# Shaping an antibody against a cytidine deaminase loop

The surface this antibody covers is mostly loop: a stretch rich in small residues and aromatic rings that runs out of a helix, with a few neighbours from elsewhere in the chain. It belongs to a cytidine deaminase from unclassified Candidatus Heimdallarchaeota.

Target sequence, possibly one domain of the protein: MEEDMILKLKKIAKEAMSKAYAPYSGFIVGAALLSEDEQIFSGCNIENKSLTPTVCAERTAIFKAISEGVLNFKAMGIITTDDNFTAPCGVCRQVMSEFMDDNFKIILFNNKGESKKYDFGYFFKGRFEPNSKIGNKKN

Starting antibody Fv: VH: QVQLVQSGAEVRKPGASVKVSCKASGDTSFYHIISWVRQAPGQGLEWMGSIQNPPYPPAYAQKFQGRVTITADESTSTAYMELSSLRSEDTAIYYCARTGLGSPFPASWGKGTLVTVSS VL: DIQMTQSPSTLSASIGDRVTITCRASEGIDDKLAWYQQKPGKAPKLLIYKASSLQSGAPSRFSGSGSGTDFTLTISSLQPDDFATYYCQQAYDLTRTFGGGTKLEIK

Predicted complex (target, then binder):
Amino acid sequence: MEEDMILKLKKIAKEAMSKAYAPYSGFIVGAALLSEDEQIFSGCNIENKSLTPTVCAERTAIFKAISEGVLNFKAMGIITTDDNFTAPCGVCRQVMSEFMDDNFKIILFNNKGESKKYDFGYFFKGRFEPNSKIGNKKN
Amino acid sequence: QVQLVQSGAEVRKPGASVKVSCKASGDTSFYHIISWVRQAPGQGLEWMGSIQNPPYPPAYAQKFQGRVTITADESTSTAYMELSSLRSEDTAIYYCARTGLGSPFPASWGKGTLVTVSS
Amino acid sequence: DIQMTQSPSTLSASIGDRVTITCRASEGIDDKLAWYQQKPGKAPKLLIYKASSLQSGAPSRFSGSGSGTDFTLTISSLQPDDFATYYCQQAYDLTRTFGGGTKLEIK
């Protein structure tokens, strides 16, 4: 993936992060989801007092894209205010596994302007495979 | 480091209003919540309300609901607290405070603004 | 609003003592509690956040513990600089209520 696109994803994720609703943790995250046809969908985390209804930035971006009919993705940039790199949580990894293959690119940005690139397969080993007959694999 | 500079001391009569400002200096590119906390002479800390900038509406302590208005101007990095229908019991030091990174708790505090309500 | 009750309201202690201050919430607040130190004429200073995390620059003799409704601030060996008033604060909901304070005085 070209460096110009990585910088564009960083910028859009950072802008999305500034709109996070995080009054309970103060931890803000932004995401920029790149489709195969090069559309970009942004997301920020949206907290609830209870943990379970909280929606991560990654899922906000994915749900926005899906609700607009865009189904094929190639990369996501994720930025936080942490000096360390913050990987997607388990719920977000599971949601990503529905739409993204192991070669989907994840770029993590930290508060220092540094980046690390991963294939999604690094984060999501042991992908759920239905224990079913061949009919389920026709799709 | 973030520094919070508050407006100067105010004297008001009962029934009037007062508006205190709180200007943040330094890097403000990241998320923050500005809280207003008062302290009457010899008394404890009293949370009045907080504002997350932007676009979310402020939260107010029930005691001050209807009398306090908290606003923020992102372009000047300044938050404001206005308290109306002043009483002698509102004589206090009024602090603004800003959350740290990744925390809902105030980590940077202004020096306070003395508001005196006397007839 | 969630009520925060501190005890004791005043505590007398000597240099070198181990000091314990408590804070109780009227309902469960998980670990969403902070401790502040305030000296006369000065703004409060954050010591502990998320119940047990030491704020950068705060002395290591300060520690916090607890979750749910019952929280403790401990000073392992009291120093002259520690004579001050201490406040707890919750941030579990959108309100940010403080405890009534504990004044730590020299014995």

Every structure and binding effect here comes from computation, with nothing measured. H: and L: mark the antibody's heavy and light chains, each numbered sequentially, and residues without a prefix are the target's. Each round makes swaps in the template, the best design so far, and is judged against it.

## Round 1

Q: H:Gln52 hydrogen-bonds to the Ala20 backbone, while H:Ser103 grazes Ser25 and Gly26. What does H:p.Gln52Lys + H:p.Ser103Gln do?

A: Computed binding goes down sharply, and no reliable pose emerges. Lysine may fit poorly where an amide meets backbone, but either swap could be responsible.

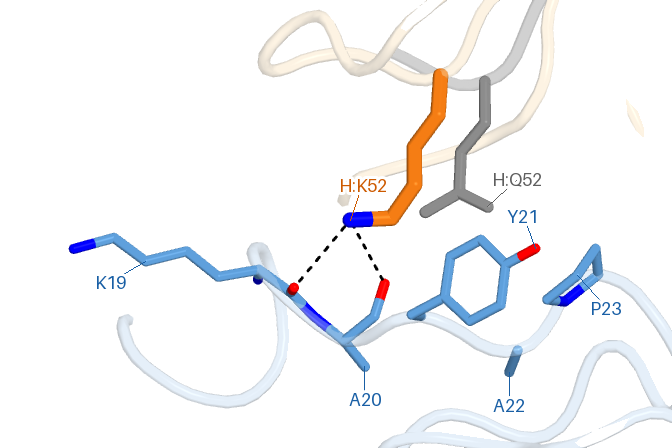
H:p.Gln52Lys near Lys19 through Pro23, with the old side chain gray, the new one orange and target residues blue. Dashes in these pictures mark polar contacts in a single prediction; only those that persist from model to model count as bonds in the text.

## Round 2

Q: H:Pro55, in CDR-H2, has no lasting contact with the target. What follows from H:p.Pro55Arg?

A: Computed binding goes up, and this becomes the template. Arginine lies against Lys19, probably through the long hydrocarbon stems that both carry behind their positive charges. Nearby, H:Gln52 gains a bond to the Ala22 backbone as H:Tyr31 loses one, and H:Tyr31 takes over Met17 and Thr81 from H:Phe30.

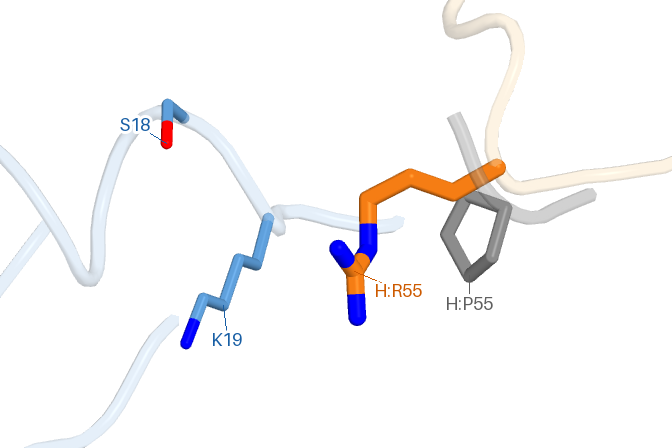
H:p.Pro55Arg beside Ser18 and Lys19.

## Round 3

Q: H:Tyr31 rests on Met17, Ser18, Ile28 and Thr81, H:Ile33 meets Pro23, and H:Ser103 bonds to Ser25 backbone to backbone. How does H:p.Tyr31Phe + H:p.Ile33Val + H:p.Ser103Tyr fare?

A: Down goes computed binding. Valine keeps Pro23, but phenylalanine only brushes Ile28, and the new tyrosine loses the Ser25 bond. H:Asp27 also approaches the like-charged Asp83. Thinner packing and repulsion may both contribute.

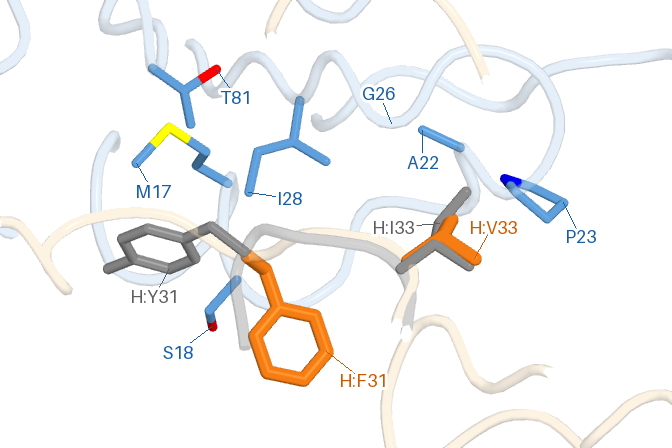
H:p.Tyr31Phe + H:p.Ile33Val among Met17, Pro23, Ile28 and Thr81.

## Round 4

Q: H:Gly102 skims Ser25 through Phe27, H:Pro104 sits on Ser25, and L:Leu94 covers Pro23 and Tyr24. What about H:p.Gly102Asp + H:p.Pro104Glu + L:p.Leu94Asn?

A: Computed binding goes down. Aspartate finds no stable partner, glutamate hardly reaches the loop, and asparagine keeps only Tyr24. These polar groups plausibly give up packing without earning hydrogen bonds in return.

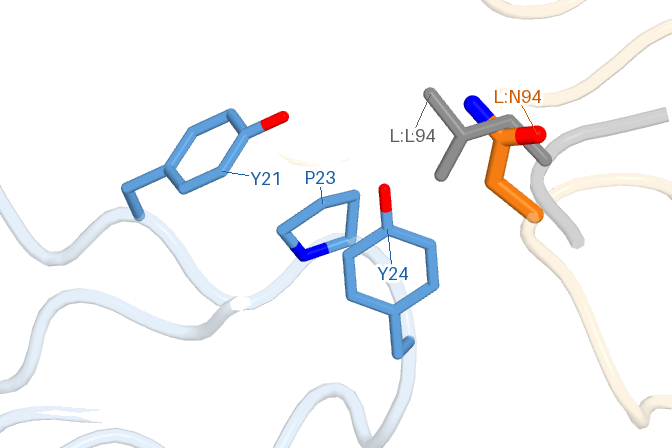
L:p.Leu94Asn beside Tyr21, Pro23 and Tyr24.

## Round 5

Q: Take H:Tyr31 on its patch around Ile28, H:Gly102 skimming the loop, and H:Ser103 bonded to Ser25. Where does H:p.Tyr31Leu + H:p.Gly102Gln + H:p.Ser103Leu lead?

A: Computed binding holds about level, and the template stays. H:Leu31 makes only glancing contact and H:Gln102 nothing lasting, while H:Leu103 settles against Gly26 and Phe27. That new packing may offset the losses.

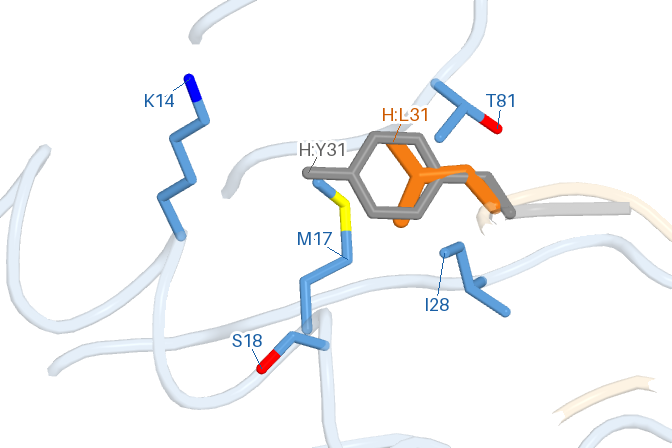
H:p.Tyr31Leu near Met17, Ser18, Ile28 and Thr81.

## Round 6

Q: H:Tyr56 bonds to the Lys19 backbone and lies over Ala20 and Tyr21. H:Gly102 skims the loop, and L:Leu94 covers Pro23 and Tyr24. What comes of H:p.Tyr56Ile + H:p.Gly102Val + L:p.Leu94Asn?

A: The model cannot place the antibody with confidence, and computed binding goes far down. Isoleucine has neither tyrosine's ring nor its hydroxyl, a likely cost, though the other swaps may share the blame.

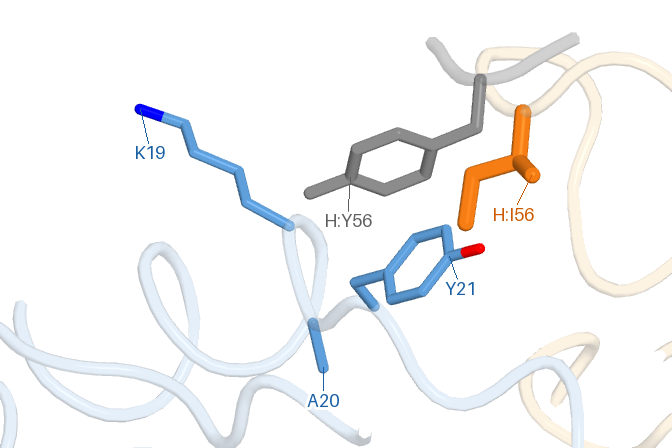
H:p.Tyr56Ile beside Lys19, Ala20 and Tyr21.

## Round 7

Q: H:Gln52 bonds to the backbone of Ala20 and Ala22, and H:Arg55 leans on Lys19. What is the effect of H:p.Gln52Tyr + H:p.Arg55Gln?

A: It sends computed binding down. Yet tyrosine keeps the backbone bonds and spreads across Ala20 through Pro23, and glutamine still meets Lys19. The contacts do not explain this result: touching more of the target need not help.

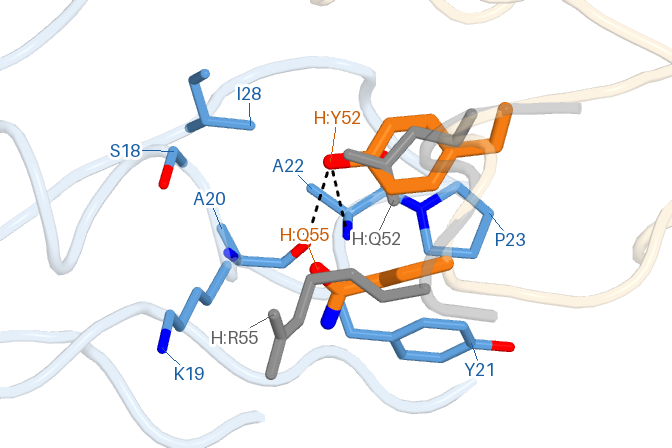
H:p.Gln52Tyr + H:p.Arg55Gln along Ser18 through Pro23.

## Round 8

Q: L:Leu94, in CDR-L3, fits against Pro23 and Tyr24. What happens with L:p.Leu94Tyr alone?

A: Computed binding goes down. Tyrosine retains Tyr24 but loses Pro23, and both H:Gln52 and H:Tyr56 let go of Ala20. Leucine's compact, branched shape seems to suit this pair of target rings better than a flat aromatic group does.

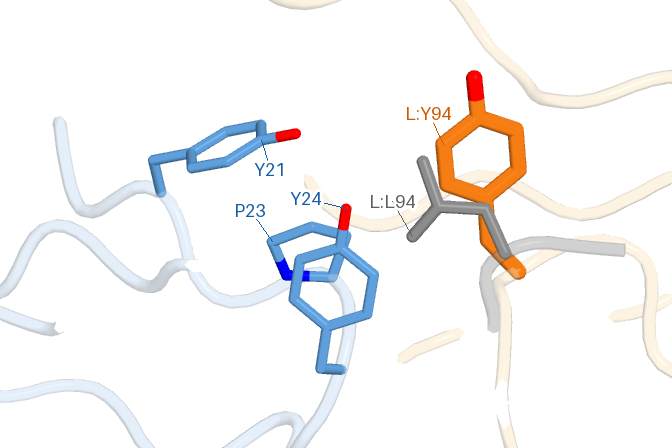
L:p.Leu94Tyr beside Tyr21, Pro23 and Tyr24.

## Round 9

Q: H:Tyr31 spans Met17, Ser18, Ile28 and Thr81, H:Leu101 also meets Thr81, and L:Thr95 has no regular partner. How does H:p.Tyr31Asp + H:p.Leu101Ser + L:p.Thr95Pro compare?

A: Computed binding goes up, so all three swaps enter the template. Aspartate stays against Ile28 and Thr81, serine hydrogen-bonds to Thr81, and H:Asn53 gains a bond to the Ala20 backbone. Small polar groups may suit threonine's hydroxyl, while proline, still out of contact, could stiffen CDR-L3. No swap can be credited separately.

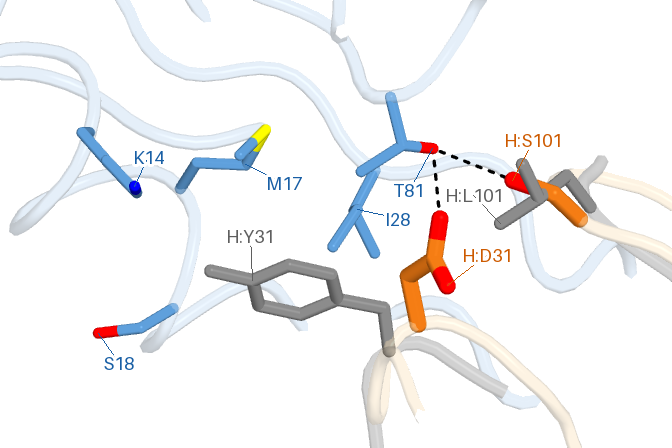
H:p.Tyr31Asp + H:p.Leu101Ser near Met17, Ile28 and Thr81.

## Round 10

Q: H:Gln52 now bonds to the Ala22 backbone and nestles against Ala22 and Pro23. What does H:p.Gln52Trp bring?

A: Computed binding goes down steeply, with no trustworthy pose. This swap stands alone, so the loss belongs to position 52. A rigid indole probably cannot follow the target's backbone as a slim, flexible amide can.

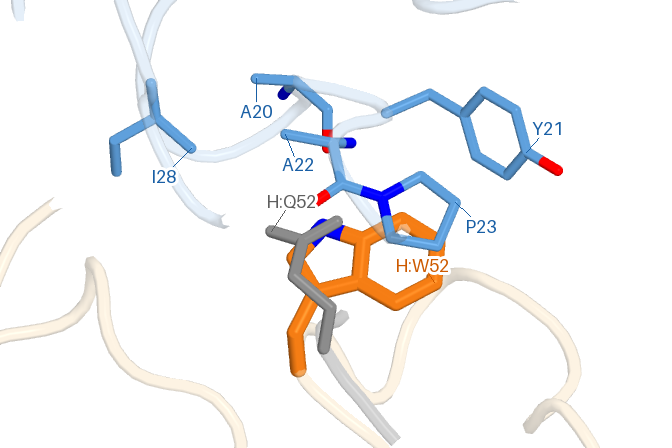
H:p.Gln52Trp laid onto the earlier design's pose, near Ala20 through Pro23 and Ile28.

## Round 11

Q: H:Pro104 rests on Ser25, L:Leu94 covers Pro23 and Tyr24, and L:Arg96 bonds to the Tyr24 backbone. What results from H:p.Pro104Met + L:p.Leu94Arg + L:p.Arg96Ile?

A: Computed binding goes a long way down. L:Arg94 hydrogen-bonds to Tyr24 but leaves Pro23, methionine just brushes Tyr24, and isoleucine, with no side-chain donor, loses contact. The new bond apparently cannot replace the former hold on this turn.

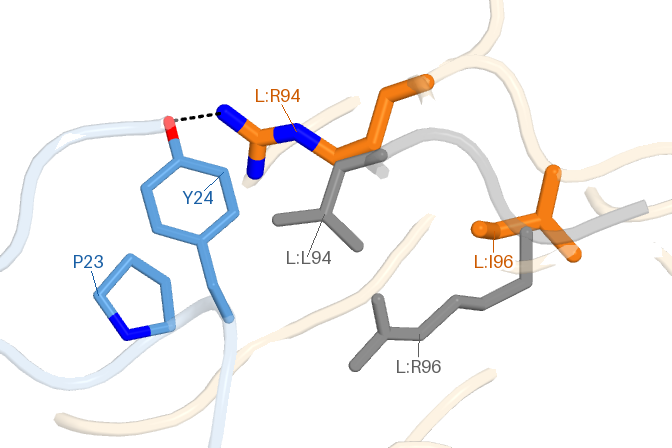
L:p.Leu94Arg + L:p.Arg96Ile beside Pro23 and Tyr24.

## Round 12

Q: H:Asp31 touches Ile28 and Thr81, H:Asn53 bonds to the backbone of Ser18 and Ala20, and H:Tyr56 to that of Lys19. What about H:p.Asp31Asn + H:p.Asn53Val + H:p.Tyr56Trp?

A: No convincing pose forms, and computed binding goes down heavily. Valine's side chain cannot hydrogen-bond, and tryptophan puts its donor in a different place from tyrosine's. Together they may loosen the grip on the backbone near the helix end.

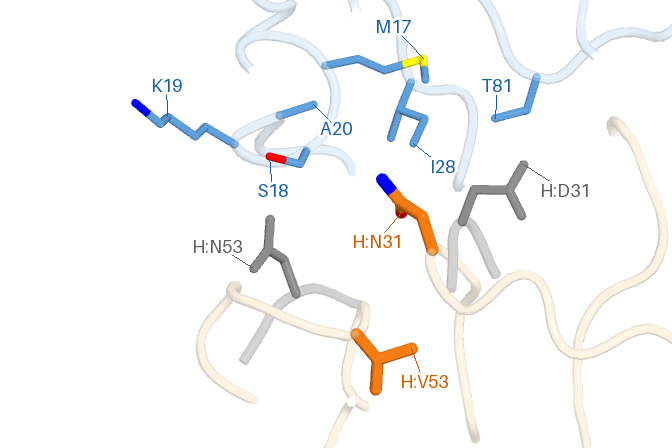
H:p.Asp31Asn + H:p.Asn53Val laid onto the earlier design's pose, near Ser18, Ala20, Ile28 and Thr81.

## Round 13

Q: H:Phe105, in CDR-H3, makes no sustained target contact. What does H:p.Phe105Tyr do?

A: Computed binding is essentially unchanged, and the template keeps phenylalanine. Tyrosine also stays clear of the target, so its hydroxyl presumably has little to add.

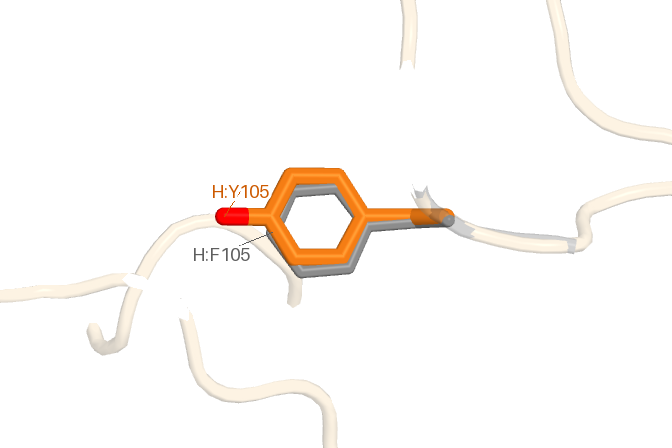
H:p.Phe105Tyr, with no target residue close enough to draw.

## Round 14

Q: H:Gly102 lightly touches Ser25 through Phe27, and L:Arg96 holds the Tyr24 backbone. How does H:p.Gly102Gln + L:p.Arg96Phe turn out?

A: Computed binding goes down markedly, and the pose shifts. Glutamine reaches Phe27 and bonds to Asp82, while phenylalanine lies on Tyr24 without the backbone bond. L:Leu94 loses Pro23 too. Since H:Gln102 was part of a neutral result in round 5, suspicion falls mainly on removing the arginine.

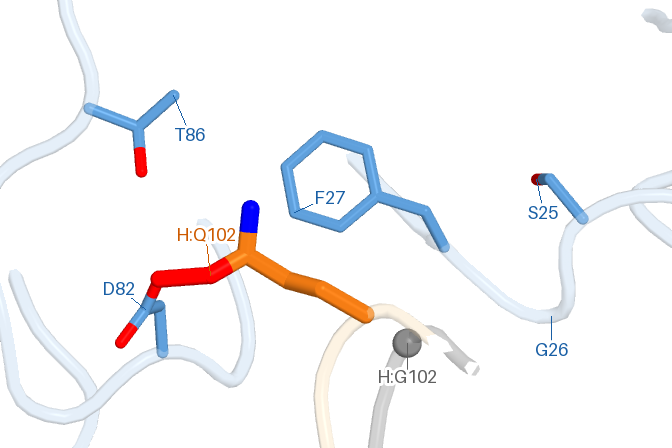
H:p.Gly102Gln near Ser25, Gly26, Phe27 and Asp82.

## Round 15

Q: H:Pro106 has no settled target contact, and L:Asp93 only grazes Tyr24 and Lys49. What follows from H:p.Pro106Thr + L:p.Asp93Gly?

A: Computed binding goes up, and the template takes both swaps. Neither new residue keeps contact with the target, and H:Ser101 even loses its Thr81 bond. The contacts leave the gain unexplained, although proline and glycine swaps could alter how the loops bend.

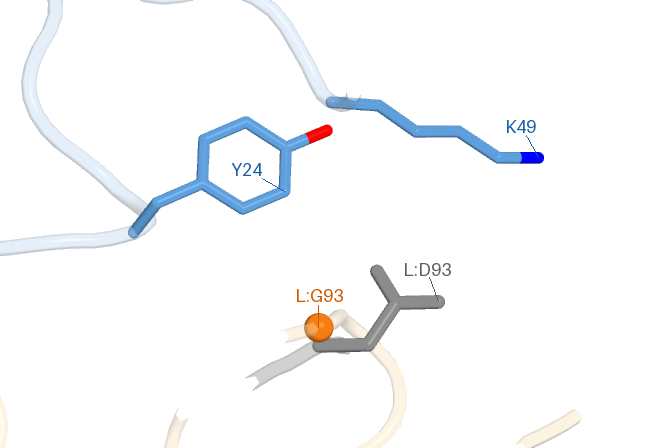
L:p.Asp93Gly near Tyr24 and Lys49.

## Round 16

Q: H:Asp31 meets Ile28 and now bonds to Thr81. H:Tyr56 bonds to the Lys19 backbone and covers Ala20 and Tyr21, while L:Asp30 brushes Leu51. What comes of H:p.Asp31Asn + H:p.Tyr56Val + L:p.Asp30Leu?

A: The set takes computed binding far down. Asparagine keeps the packing without the Thr81 bond, valine retains only Tyr21, and leucine still just brushes Leu51. H:Asn53 loses its Ala20 bond as H:Gln52 gains one. The missing bonds at positions 31 and 56 are plausible causes.

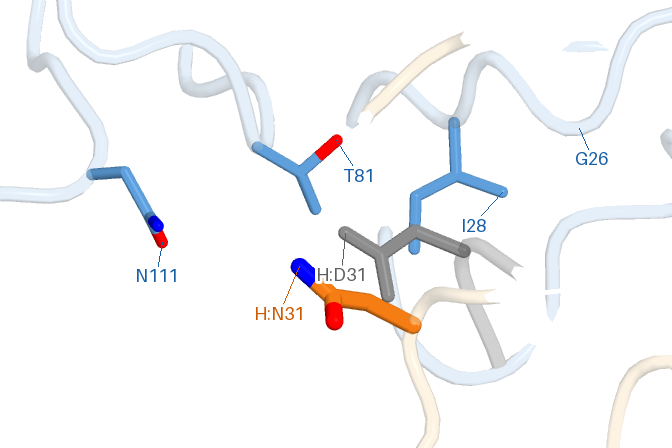
H:p.Asp31Asn near Gly26, Ile28, Thr81 and Asn111.

## Round 17

Q: H:Gln52 engages Ala22 and Pro23, while H:Arg55 lies on Lys19 and now bonds to the Ser18 backbone. What does H:p.Gln52Trp + H:p.Arg55Asn give?

A: Computed binding goes down sharply, leaving no dependable pose. Tryptophan alone did the same in round 10, so we learn little about asparagine except that it offers no rescue.

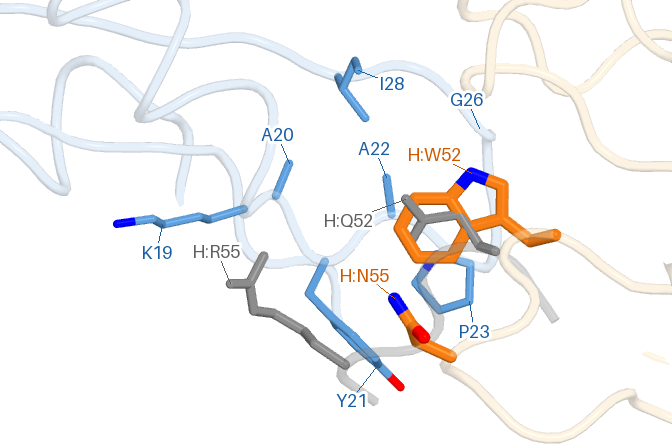
H:p.Gln52Trp + H:p.Arg55Asn near Lys19 through Pro23 and Ile28.

## What this target wants

The best design is the template from round 15, with a confidently modelled interface and computed binding far above the start. It carries H:p.Tyr31Asp + H:p.Pro55Arg + H:p.Leu101Ser + H:p.Pro106Thr + L:p.Asp93Gly + L:p.Thr95Pro.

Final antibody Fv: VH: QVQLVQSGAEVRKPGASVKVSCKASGDTSFDHIISWVRQAPGQGLEWMGSIQNPRYPPAYAQKFQGRVTITADESTSTAYMELSSLRSEDTAIYYCARTGSGSPFTASWGKGTLVTVSS VL: DIQMTQSPSTLSASIGDRVTITCRASEGIDDKLAWYQQKPGKAPKLLIYKASSLQSGAPSRFSGSGSGTDFTLTISSLQPDDFATYYCQQAYGLPRTFGGGTKLEIK

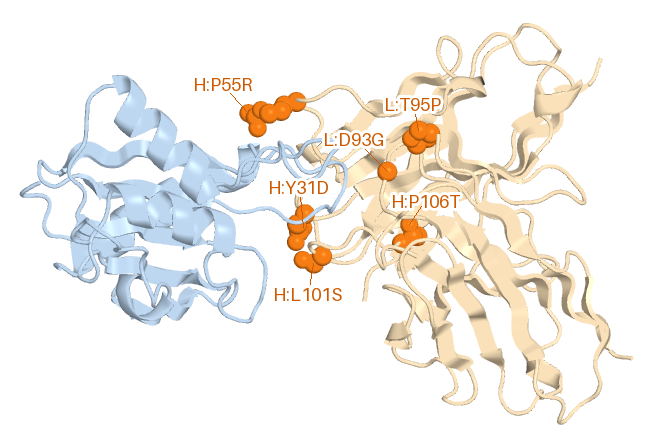
The final complex, with the target pale blue, the antibody pale orange and side chains that differ from the start as orange spheres.

The predictions favor a binder that hydrogen-bonds to the exposed backbone from Ser18 to Ser25. CDR-H2 carries much of this: slim amides at H:Gln52 and H:Asn53, a long H:Arg55 reaching Ser18 along Lys19, and H:Tyr56 bonding to Lys19 while covering Ala20 and Tyr21.

Further along, they favor a compact hydrophobe at L:Leu94 over Pro23 and Tyr24, and a long donor at L:Arg96 for the Tyr24 backbone. H:Ser103 and H:Pro104 hold Ser25, while a small acceptor, H:Asp31, suits Thr81. Only position 52, position 55 and L:Leu94 among these were changed alone, so the other preferences are less certain.

The predictions argue against bulky rings at H:Gln52, replacing H:Tyr56, giving up the Pro23 contact of L:Leu94, and hydrophobes in place of L:Arg96. Extra contacts generally do not appear to compensate for disturbing this hold on the loop.